Client: Which surface of the putative transcriptional regulatory protein TcrX does this minibinder cover?

Target: MTDARILVVDDEPNIRDLLSTGLSFAGFQVKTVANGAATISAVLEEEPDLIILDVMLPDMNGFSVTKRLRGAGFTAPILFLTAKDGTEDKIEGLNAGGDDYVTKPFSLDEIVARAQAILRRTMQADEESVIRAGELSMDQDTHDVHVGKEAIELSPTEFKLLRYLMLNPNRVLSKAQILDHVWEYDFNGDAGIVESYISYLRRKIDPHTEESLIQTKRGFGYMLKVGKTA

Starting binder: MSLKFGNFEIKAEFEDENRLRVSLRDEDDEEDYLIIYIDLDGDDGFDENREKASEFAEEHGLDVNELLLAMAEASDLAVDEYKASQ

Predicted starting complex, target first:
Amino acid sequence: MTDARILVVDDEPNIRDLLSTGLSFAGFQVKTVANGAATISAVLEEEPDLIILDVMLPDMNGFSVTKRLRGAGFTAPILFLTAKDGTEDKIEGLNAGGDDYVTKPFSLDEIVARAQAILRRTMQADEESVIRAGELSMDQDTHDVHVGKEAIELSPTEFKLLRYLMLNPNRVLSKAQILDHVWEYDFNGDAGIVESYISYLRRKIDPHTEESLIQTKRGFGYMLKVGKTA
Amino acid sequence: MSLKFGNFEIKAEFEDENRLRVSLRDEDDEEDYLIIYIDLDGDDGFDENREKASEFAEEHGLDVNELLLAMAEASDLAVDEYKASQ
């Protein structure tokens, strides 16, 4: 978090100095530029983890800068600085791919808090995007699922069920626990749906393993078996 | 069929064609301390069985998950033995 790179874009030297000093004190690595063309050049030279971007720049508006960066494959979050009564700017900023906004005049504490919140969500999402349990791996963002090296395709419900099993390896999960987690508390259908979806998962997983990973524990529920250490 | 689990004997036997009775008994005591019923053609009682097993495990200082696994193993052995005798 505190080693994250922030690019500050504002044509006013006092604002650049304020934000650079304050964000550096908060532990960020800060670069500043004064216009849209310099923003694009700086991003191409070294991609930042966050851009704090003034909408009103001397050569381009910040929304146009954002669209050009997104078109070039830049995906990191952008925090816009907008005019006090900029409702239209807020809507346009979100459509252009911005993540948040702050209205001028702003406090340094507000900018620091928002930067930290945005970066925390981004870094936390990256850290938790892939779940692993034995031979199974699952990317929660792309929904890519693998058994060893073999990709498998799951329905949304099958994905939720496998995820729950993978987060609870070697534990017997009851039908009620599975229903509550996967179908949420308002399910009032046939409890046999759990058996059906376990069967669907087994059909897709078992061909790629030597032993069935999803085991029925008769009378009690189901368990994902993860390899035993000696 | 019976299995050992700590100081207990886990016994699973058919009560009728589609129902198992799973019991735990202390090796030194002839009375059943825990009784679970499993319907082979239904899924009734899963939550009740788990609750009973959890309460028993807590009372006797046992690991709940290990107890559930041992009871399920005894049940599987009883079913396998029954099928082999048909």
């Amino acid at each position: 978090m505190t080693d994250a790179r922030i690019l500050v874009v504002d044509d006013e030297p006092n604002i650049r100095d304020l934000l650079s000093t304050g964000l550096s004190f908060a532990g960020f690595q800060v670069k500043t530029v004064a216009n849209g063309a310099a923003t694009i050049s700086a991003v191409l030279e070294e991609e930042p983890d966050l851009i704090i971007l003034d909408v009103m720049l001397p050569d381009m508006n910040g929304f146009s800068v954002t669209k050009r960066l997104r078109g070039a494959g830049f995906t990191a979050p952008i925090l816009f600085l907008t005019a006090k009564d900029g409702t239209e700017d807020k809507i346009e900023g979100l459509n252009a791919g911005g993540d948040d906004y702050v209205t001028k005049p702003f406090s340094l504490d507000e900018i620091v808090a928002r930067a930290q919140a945005i970066l925390r969500r981004t870094m936390q999402a990256d850290e938790e995007s892939v779940i692993r349990a034995g031979e199974l791996s699952m990317d929660q963002d792309t929904h890519d699922v693998h058994v060893g090296k073999e990709a498998i395709e799951l329905s949304p419900t099958e994905f939720k069920l496998l995820r729950y099993l993978m987060l609870n390896p070697n534990r017997v999960l009851s039908k009620a626990q599975i229903l509550d987690h996967v179908w949420e508390y308002d399910f009032n259908g046939d409890a046999g749906i759990v058996e059906s979806y376990i069967s669907y998962l087994r059909r897709k997983i078992d061909p790629h393993t030597e032993e069935s990973l999803i085991q029925t524990k008769r009378g009690f529920g189901y368990m994902l078996k993860v390899g035993k250490t000696a | 069929m019976s299995l050992k689990f700590g100081n207990f004997e886990i016994k699973a036997e058919f009560e009728d064609e589609n129902r198992l009775r799973v019991s735990l008994r202390d090796e030194d005591d002839e009375e059943d301390y825990l009784i679970i019923y499993i319907d082979l053609d239904g899924d009734d009682g899963f939550d009740e069985n788990r609750e009973k097993a959890s309460e028993f495990a807590e009372e006797h200082g046992l690991d709940v998950n290990e107890l559930l696994l041992a009871m399920a193993e005894a049940s599987d052995l009883a079913v396998d033995e029954y099928k082999a005798s048909q």

Consultant: Mainly two stretches, N170 to Q177 and T216 to M223, each including a loop. The binder meets them with helices 1 and 2, strand 4 and a loop of its own. Positions up to 86 here are the binder's, and those from 170 onward are the target's. All structures and binding changes are computational predictions, not experimental observations.

Client: What does I36F do?

Consultant: Predicted affinity decreases, so the starting design remains the current lead. On strand 4, I36 only grazes target F220, whereas phenylalanine rests against it. Binder R50 also ends up near the like-charged R171, which may offset the added contact.

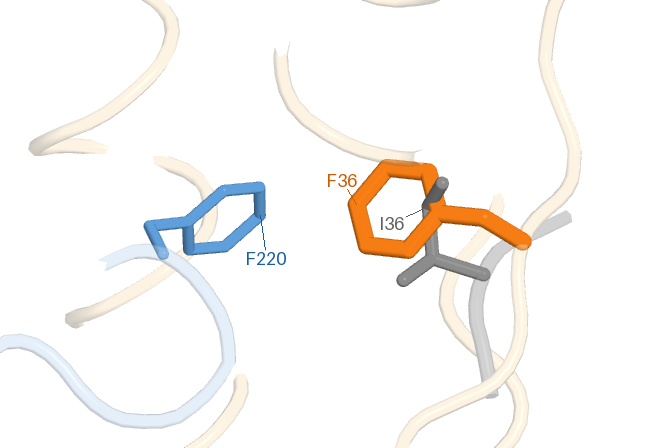
I36F beside target F220, with the old side chain gray, the new one orange and the target blue. Only one of the repeated predictions is pictured each time, with dashes for its possible hydrogen bonds; the text goes by what most predictions agree on, which may be fewer bonds.

Client: And L68M, on helix 2?

Consultant: This variant is predicted to bind better and becomes the current lead. Both side chains touch target V172 and F220, so flexible methionine may simply fit that hydrophobic patch more comfortably.

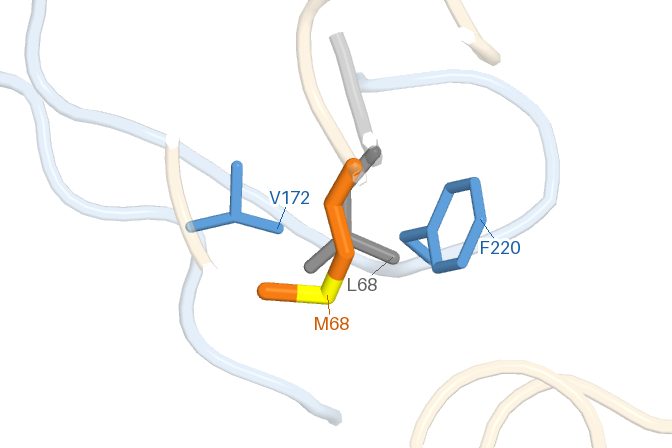
L68M with target V172 and F220.

Client: How about I38L with R50I?

Consultant: The pair scores below the current lead and is dropped. L38 keeps target G219 but loses R218. On helix 1, I50 trades hydrogen bonds to Q177 and the V172 backbone for contact with S174 and F220. Either mutation could be responsible.

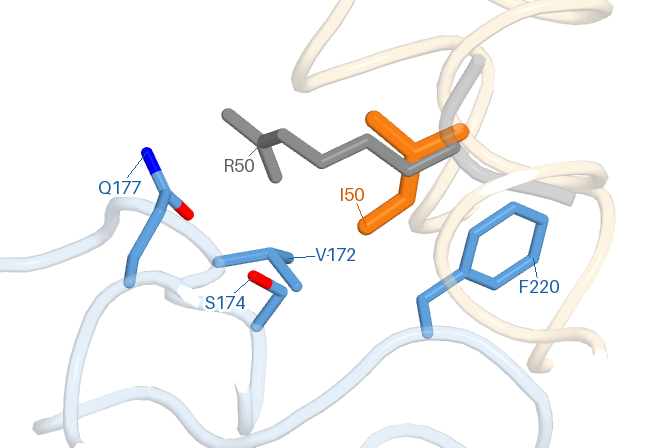
R50I with target V172, S174, Q177 and F220.

Client: What about D63I with N65E?

Consultant: The calculation strongly disfavors them and cannot place the binder reliably. Loop residue D63 hardly reaches target R171, but N65 hydrogen-bonds to the backbone of N170 and V172. Glutamate lacks asparagine's donor group, a plausible cause, though D63I may contribute.

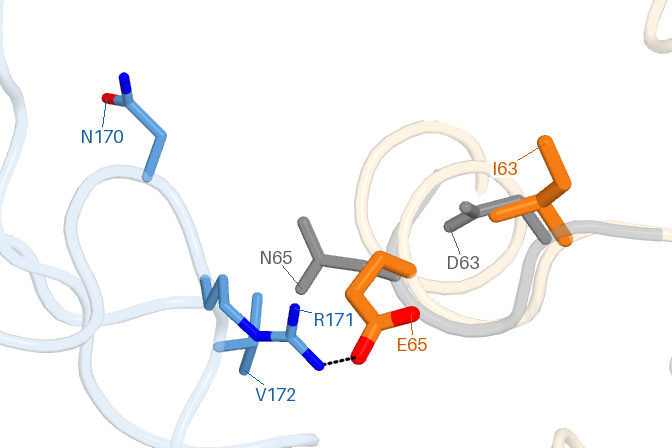
N65E and D63I with target N170, R171 and V172.

Client: What happens with A53V?

Consultant: Predicted affinity is essentially unchanged, so A53 stays. Valine on helix 1 makes fuller contact with target F220, with no evident benefit.

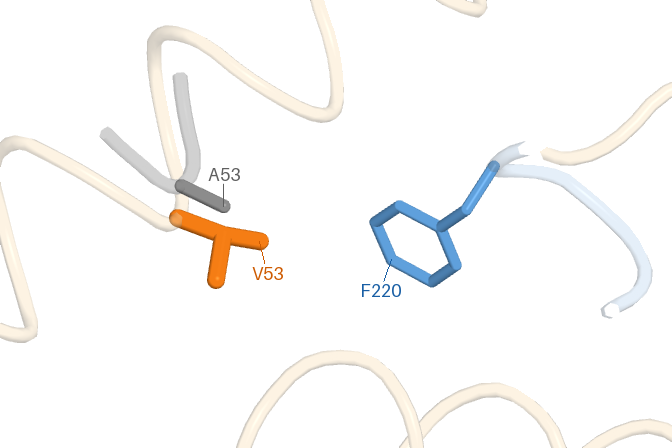
A53V beside target F220.

Client: And F46W together with A72S?

Consultant: Predicted affinity increases greatly, and both enter the current lead. On helix 1, W46 keeps target G219, F220 and G221, gives up K175, and adds T216 and R218. Its larger ring probably suits a surface where glycines leave the backbone accessible. S72 retains K217 and adds a hydrogen bond to the R218 backbone. This variant alone cannot divide the credit.

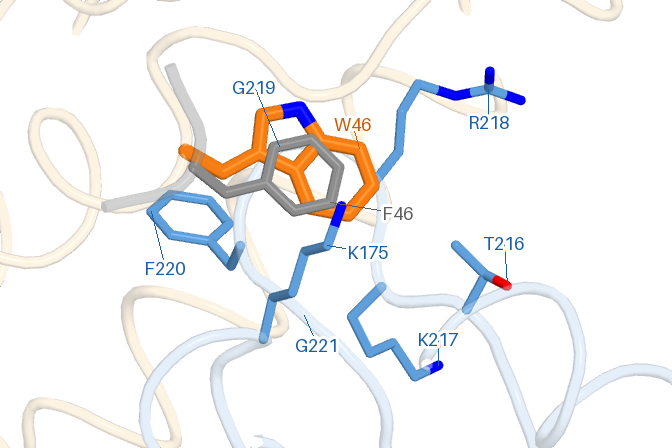
F46W with target K175 and T216 through G221.

Client: What about D41E with W46F?

Consultant: That variant is predicted to bind worse and is set aside. Phenylalanine regains target K175 but loses T216 and R218. Loop position 41 has no lasting target contact in either form, so losing tryptophan is the likelier cause, although it is not isolated.

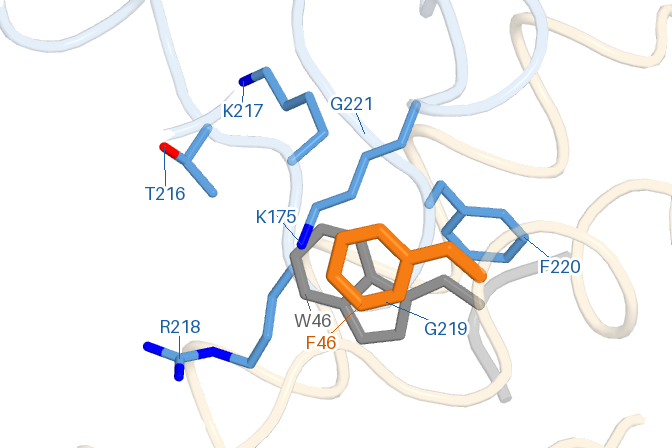
W46F with target K175 and T216 through G221.

Client: How does E48V fare?

Consultant: It scores about level with the current lead and is not kept. Neither side chain at this helix 1 position consistently touches the target.

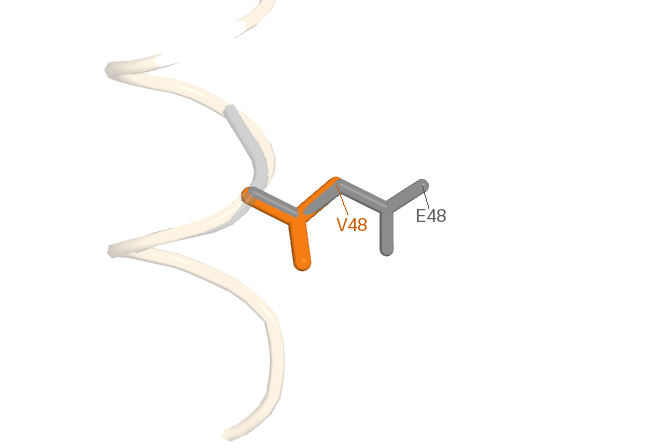
E48V, with the old binder overlaid on the new pose and no target residue close enough to draw.

Client: And R50F?

Consultant: The calculation favors it, and it joins the current lead. Arginine's hydrogen bonds give way to a ring lying along target V172, L173, S174 and Q177. Binder D47 also gains hydrogen bonds to the backbone of K175 and A176. A flat ring may suit this stretch better than branched isoleucine, though R50I comes paired with I38L.

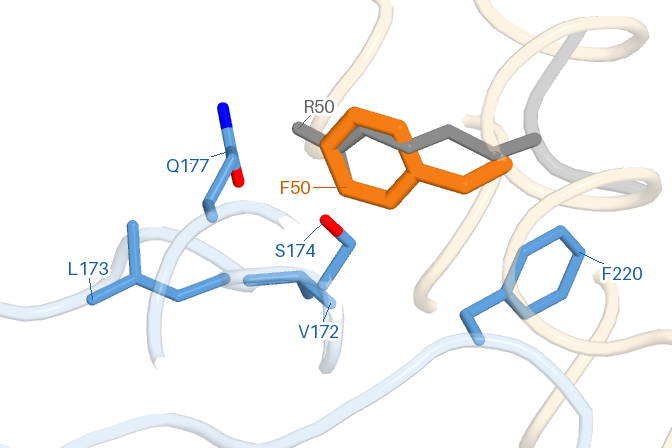
R50F with target V172, L173, S174, Q177 and F220.

Client: Next door, what does N49M do?

Consultant: Predicted affinity decreases sharply. N49 hydrogen-bonds to the target's G219 backbone and leans on F220. Methionine maintains neither contact, and the binder shifts position, suggesting that the short amide helps anchor helix 1.

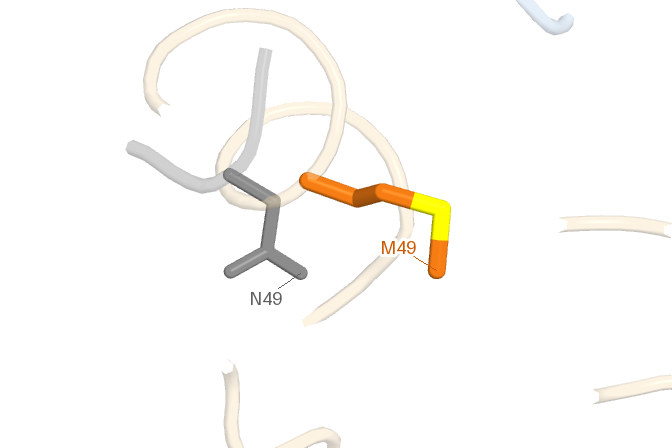
N49M, with the old binder overlaid on the new pose and no target residue near enough to show.

Client: What about S75R?

Consultant: It scores far below the current lead. On helix 2, serine just brushes target R218, while arginine presses a positive charge against it. Repulsion is a likely cause. Binder S72 also loses K217 and R218, and L69 loses V172.

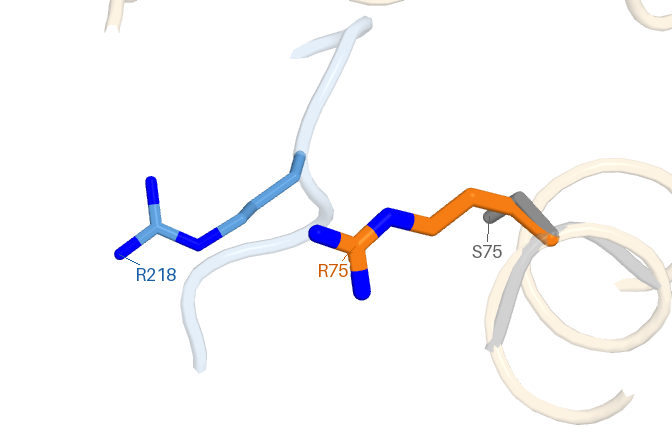
S75R beside target R218, with the old binder overlaid on the new pose.

Client: And D43V, in the loop?

Consultant: Predicted binding holds steady, and D43 stays. Valine touches target K175 and E195, giving up a salt bridge to the first but removing a like charge near the second. Those effects may cancel.

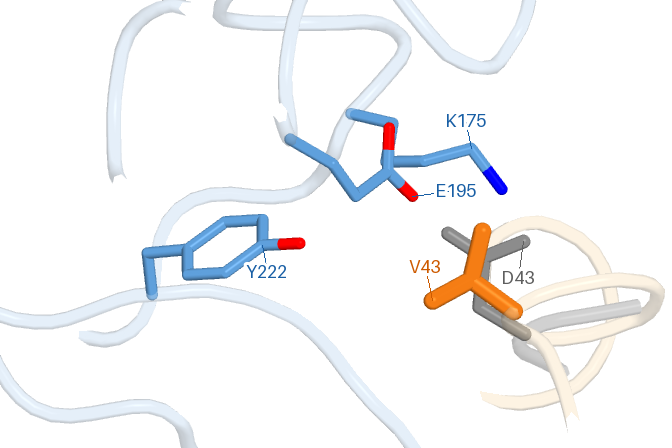
D43V with target K175, E195 and Y222.

Client: How does I36L compare?

Consultant: The calculation has no real preference, so I36 remains. Both similarly sized hydrophobic residues sit against target F220.

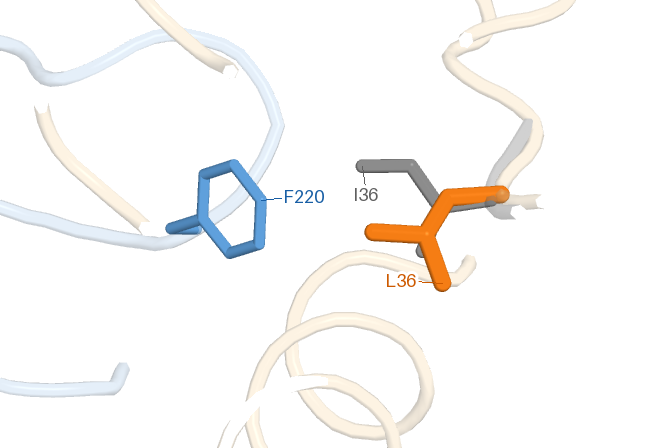
I36L beside target F220.

Client: What happens with S72A?

Consultant: Predicted affinity is about the same, and S72 is retained. Alanine keeps target K217 but loses F220 and the hydrogen bond to the R218 backbone. Since these appear dispensable, the earlier joint gain points to F46W.

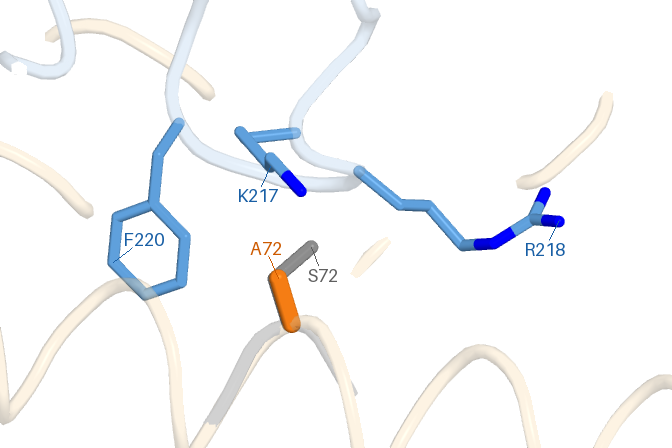
S72A with target K217, R218 and F220.

Client: And D47H with D76S?

Consultant: This variant is predicted to bind much worse. H47 loses the hydrogen bonds to the target backbone at K175 and A176, while S76 loses the salt bridge from helix 2 to R218. Both carboxylates seem well matched to their partners, but their contributions cannot be separated.

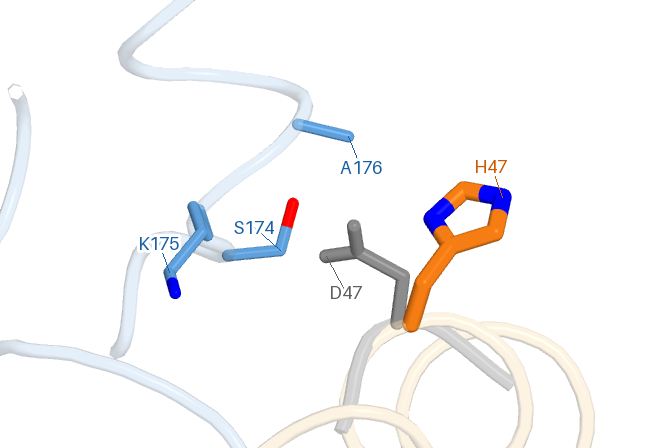
D47H with target S174, K175 and A176.

Client: What about L69N with D76P?

Consultant: They are heavily disfavored by the calculation. N69 leaves target K217 and M223 for R171 and backbone hydrogen bonds at N170 and V172. P76 loses the R218 salt bridge, and proline may distort helix 2. The binder moves, breaking the bonds from D43 and D47 to K175. Neither mutation can be blamed alone.

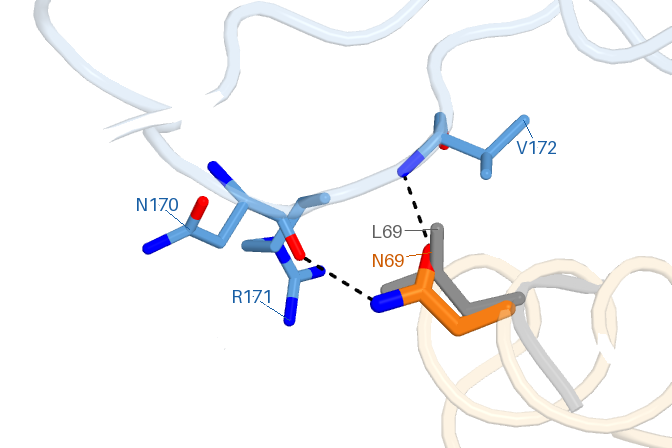
L69N with target N170, R171 and V172, the old binder overlaid on the new pose.

Client: How does M68W fare?

Consultant: Predicted affinity decreases steeply. Tryptophan still touches target V172 and F220 and adds a hydrogen bond to the F220 backbone. However, the binder repositions: despite some new contacts, I38 loses R218, W46 loses T216, and D47 loses its bond to K175. The ring is probably too bulky for a site that accepts leucine and methionine.

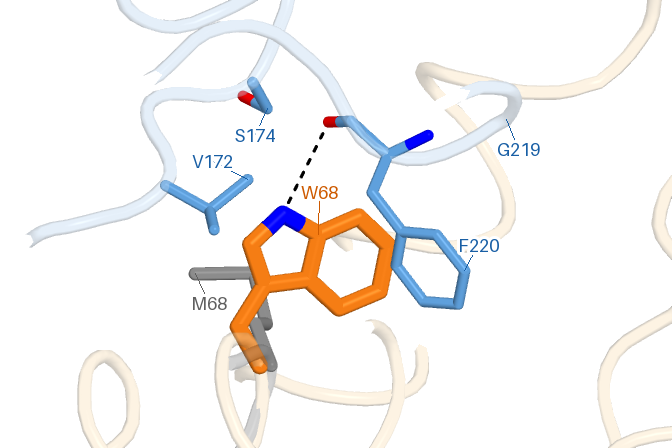
M68W with target V172, S174, G219 and F220, the old binder overlaid on the new pose.

Client: And N49E?

Consultant: It scores below the current lead. Glutamate only skims target G219 and F220, and the backbone hydrogen bond disappears. As with methionine, the missing amide is the likely cost.

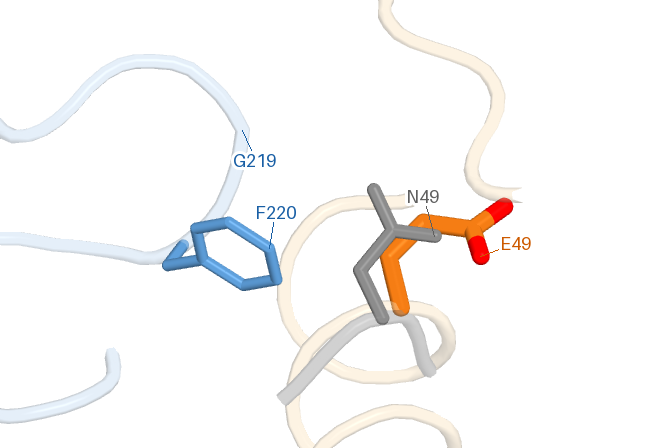
N49E with target G219 and F220.

Client: Which design is best overall?

Consultant: The one carrying L68M, F46W, A72S and R50F. It is predicted to bind far better than the start, with a confidently modelled interface.

Final binder: MSLKFGNFEIKAEFEDENRLRVSLRDEDDEEDYLIIYIDLDGDDGWDENFEKASEFAEEHGLDVNELMLAMSEASDLAVDEYKASQ

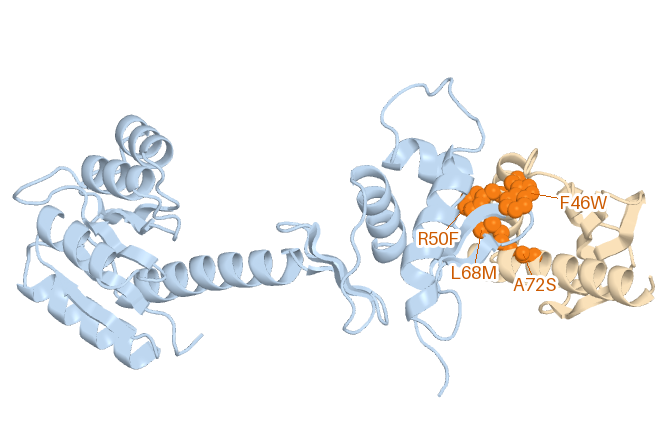
The final complex, with the target pale blue, the binder pale orange and the side chains that differ from the start as orange spheres.

Client: So what does this target want from a binder?

Consultant: The predictions favor aromatic rings on helix 1: tryptophan at 46 across the target's R218 to G221 stretch, and phenylalanine at 50 along V172 to S174. At 68 they prefer methionine against V172 and F220. I36, I38, L69 and M71 supply further nonpolar contact.

Among polar residues, the clearest preference is asparagine at 49, bonded to the G219 backbone. The backbone bonds of N65 and D47 and the salt bridge from D76 to R218 also look worth keeping, though that evidence comes from paired mutations. Positions 43, 48, 53 and 72 tolerate the substitutions tried.

The predictions argue against arginine at 75 beside target R218, large rings at 36 or 68, and replacing the amide at 49. An added contact is not enough in itself: a side chain has to suit its patch without unsettling the rest of the interface.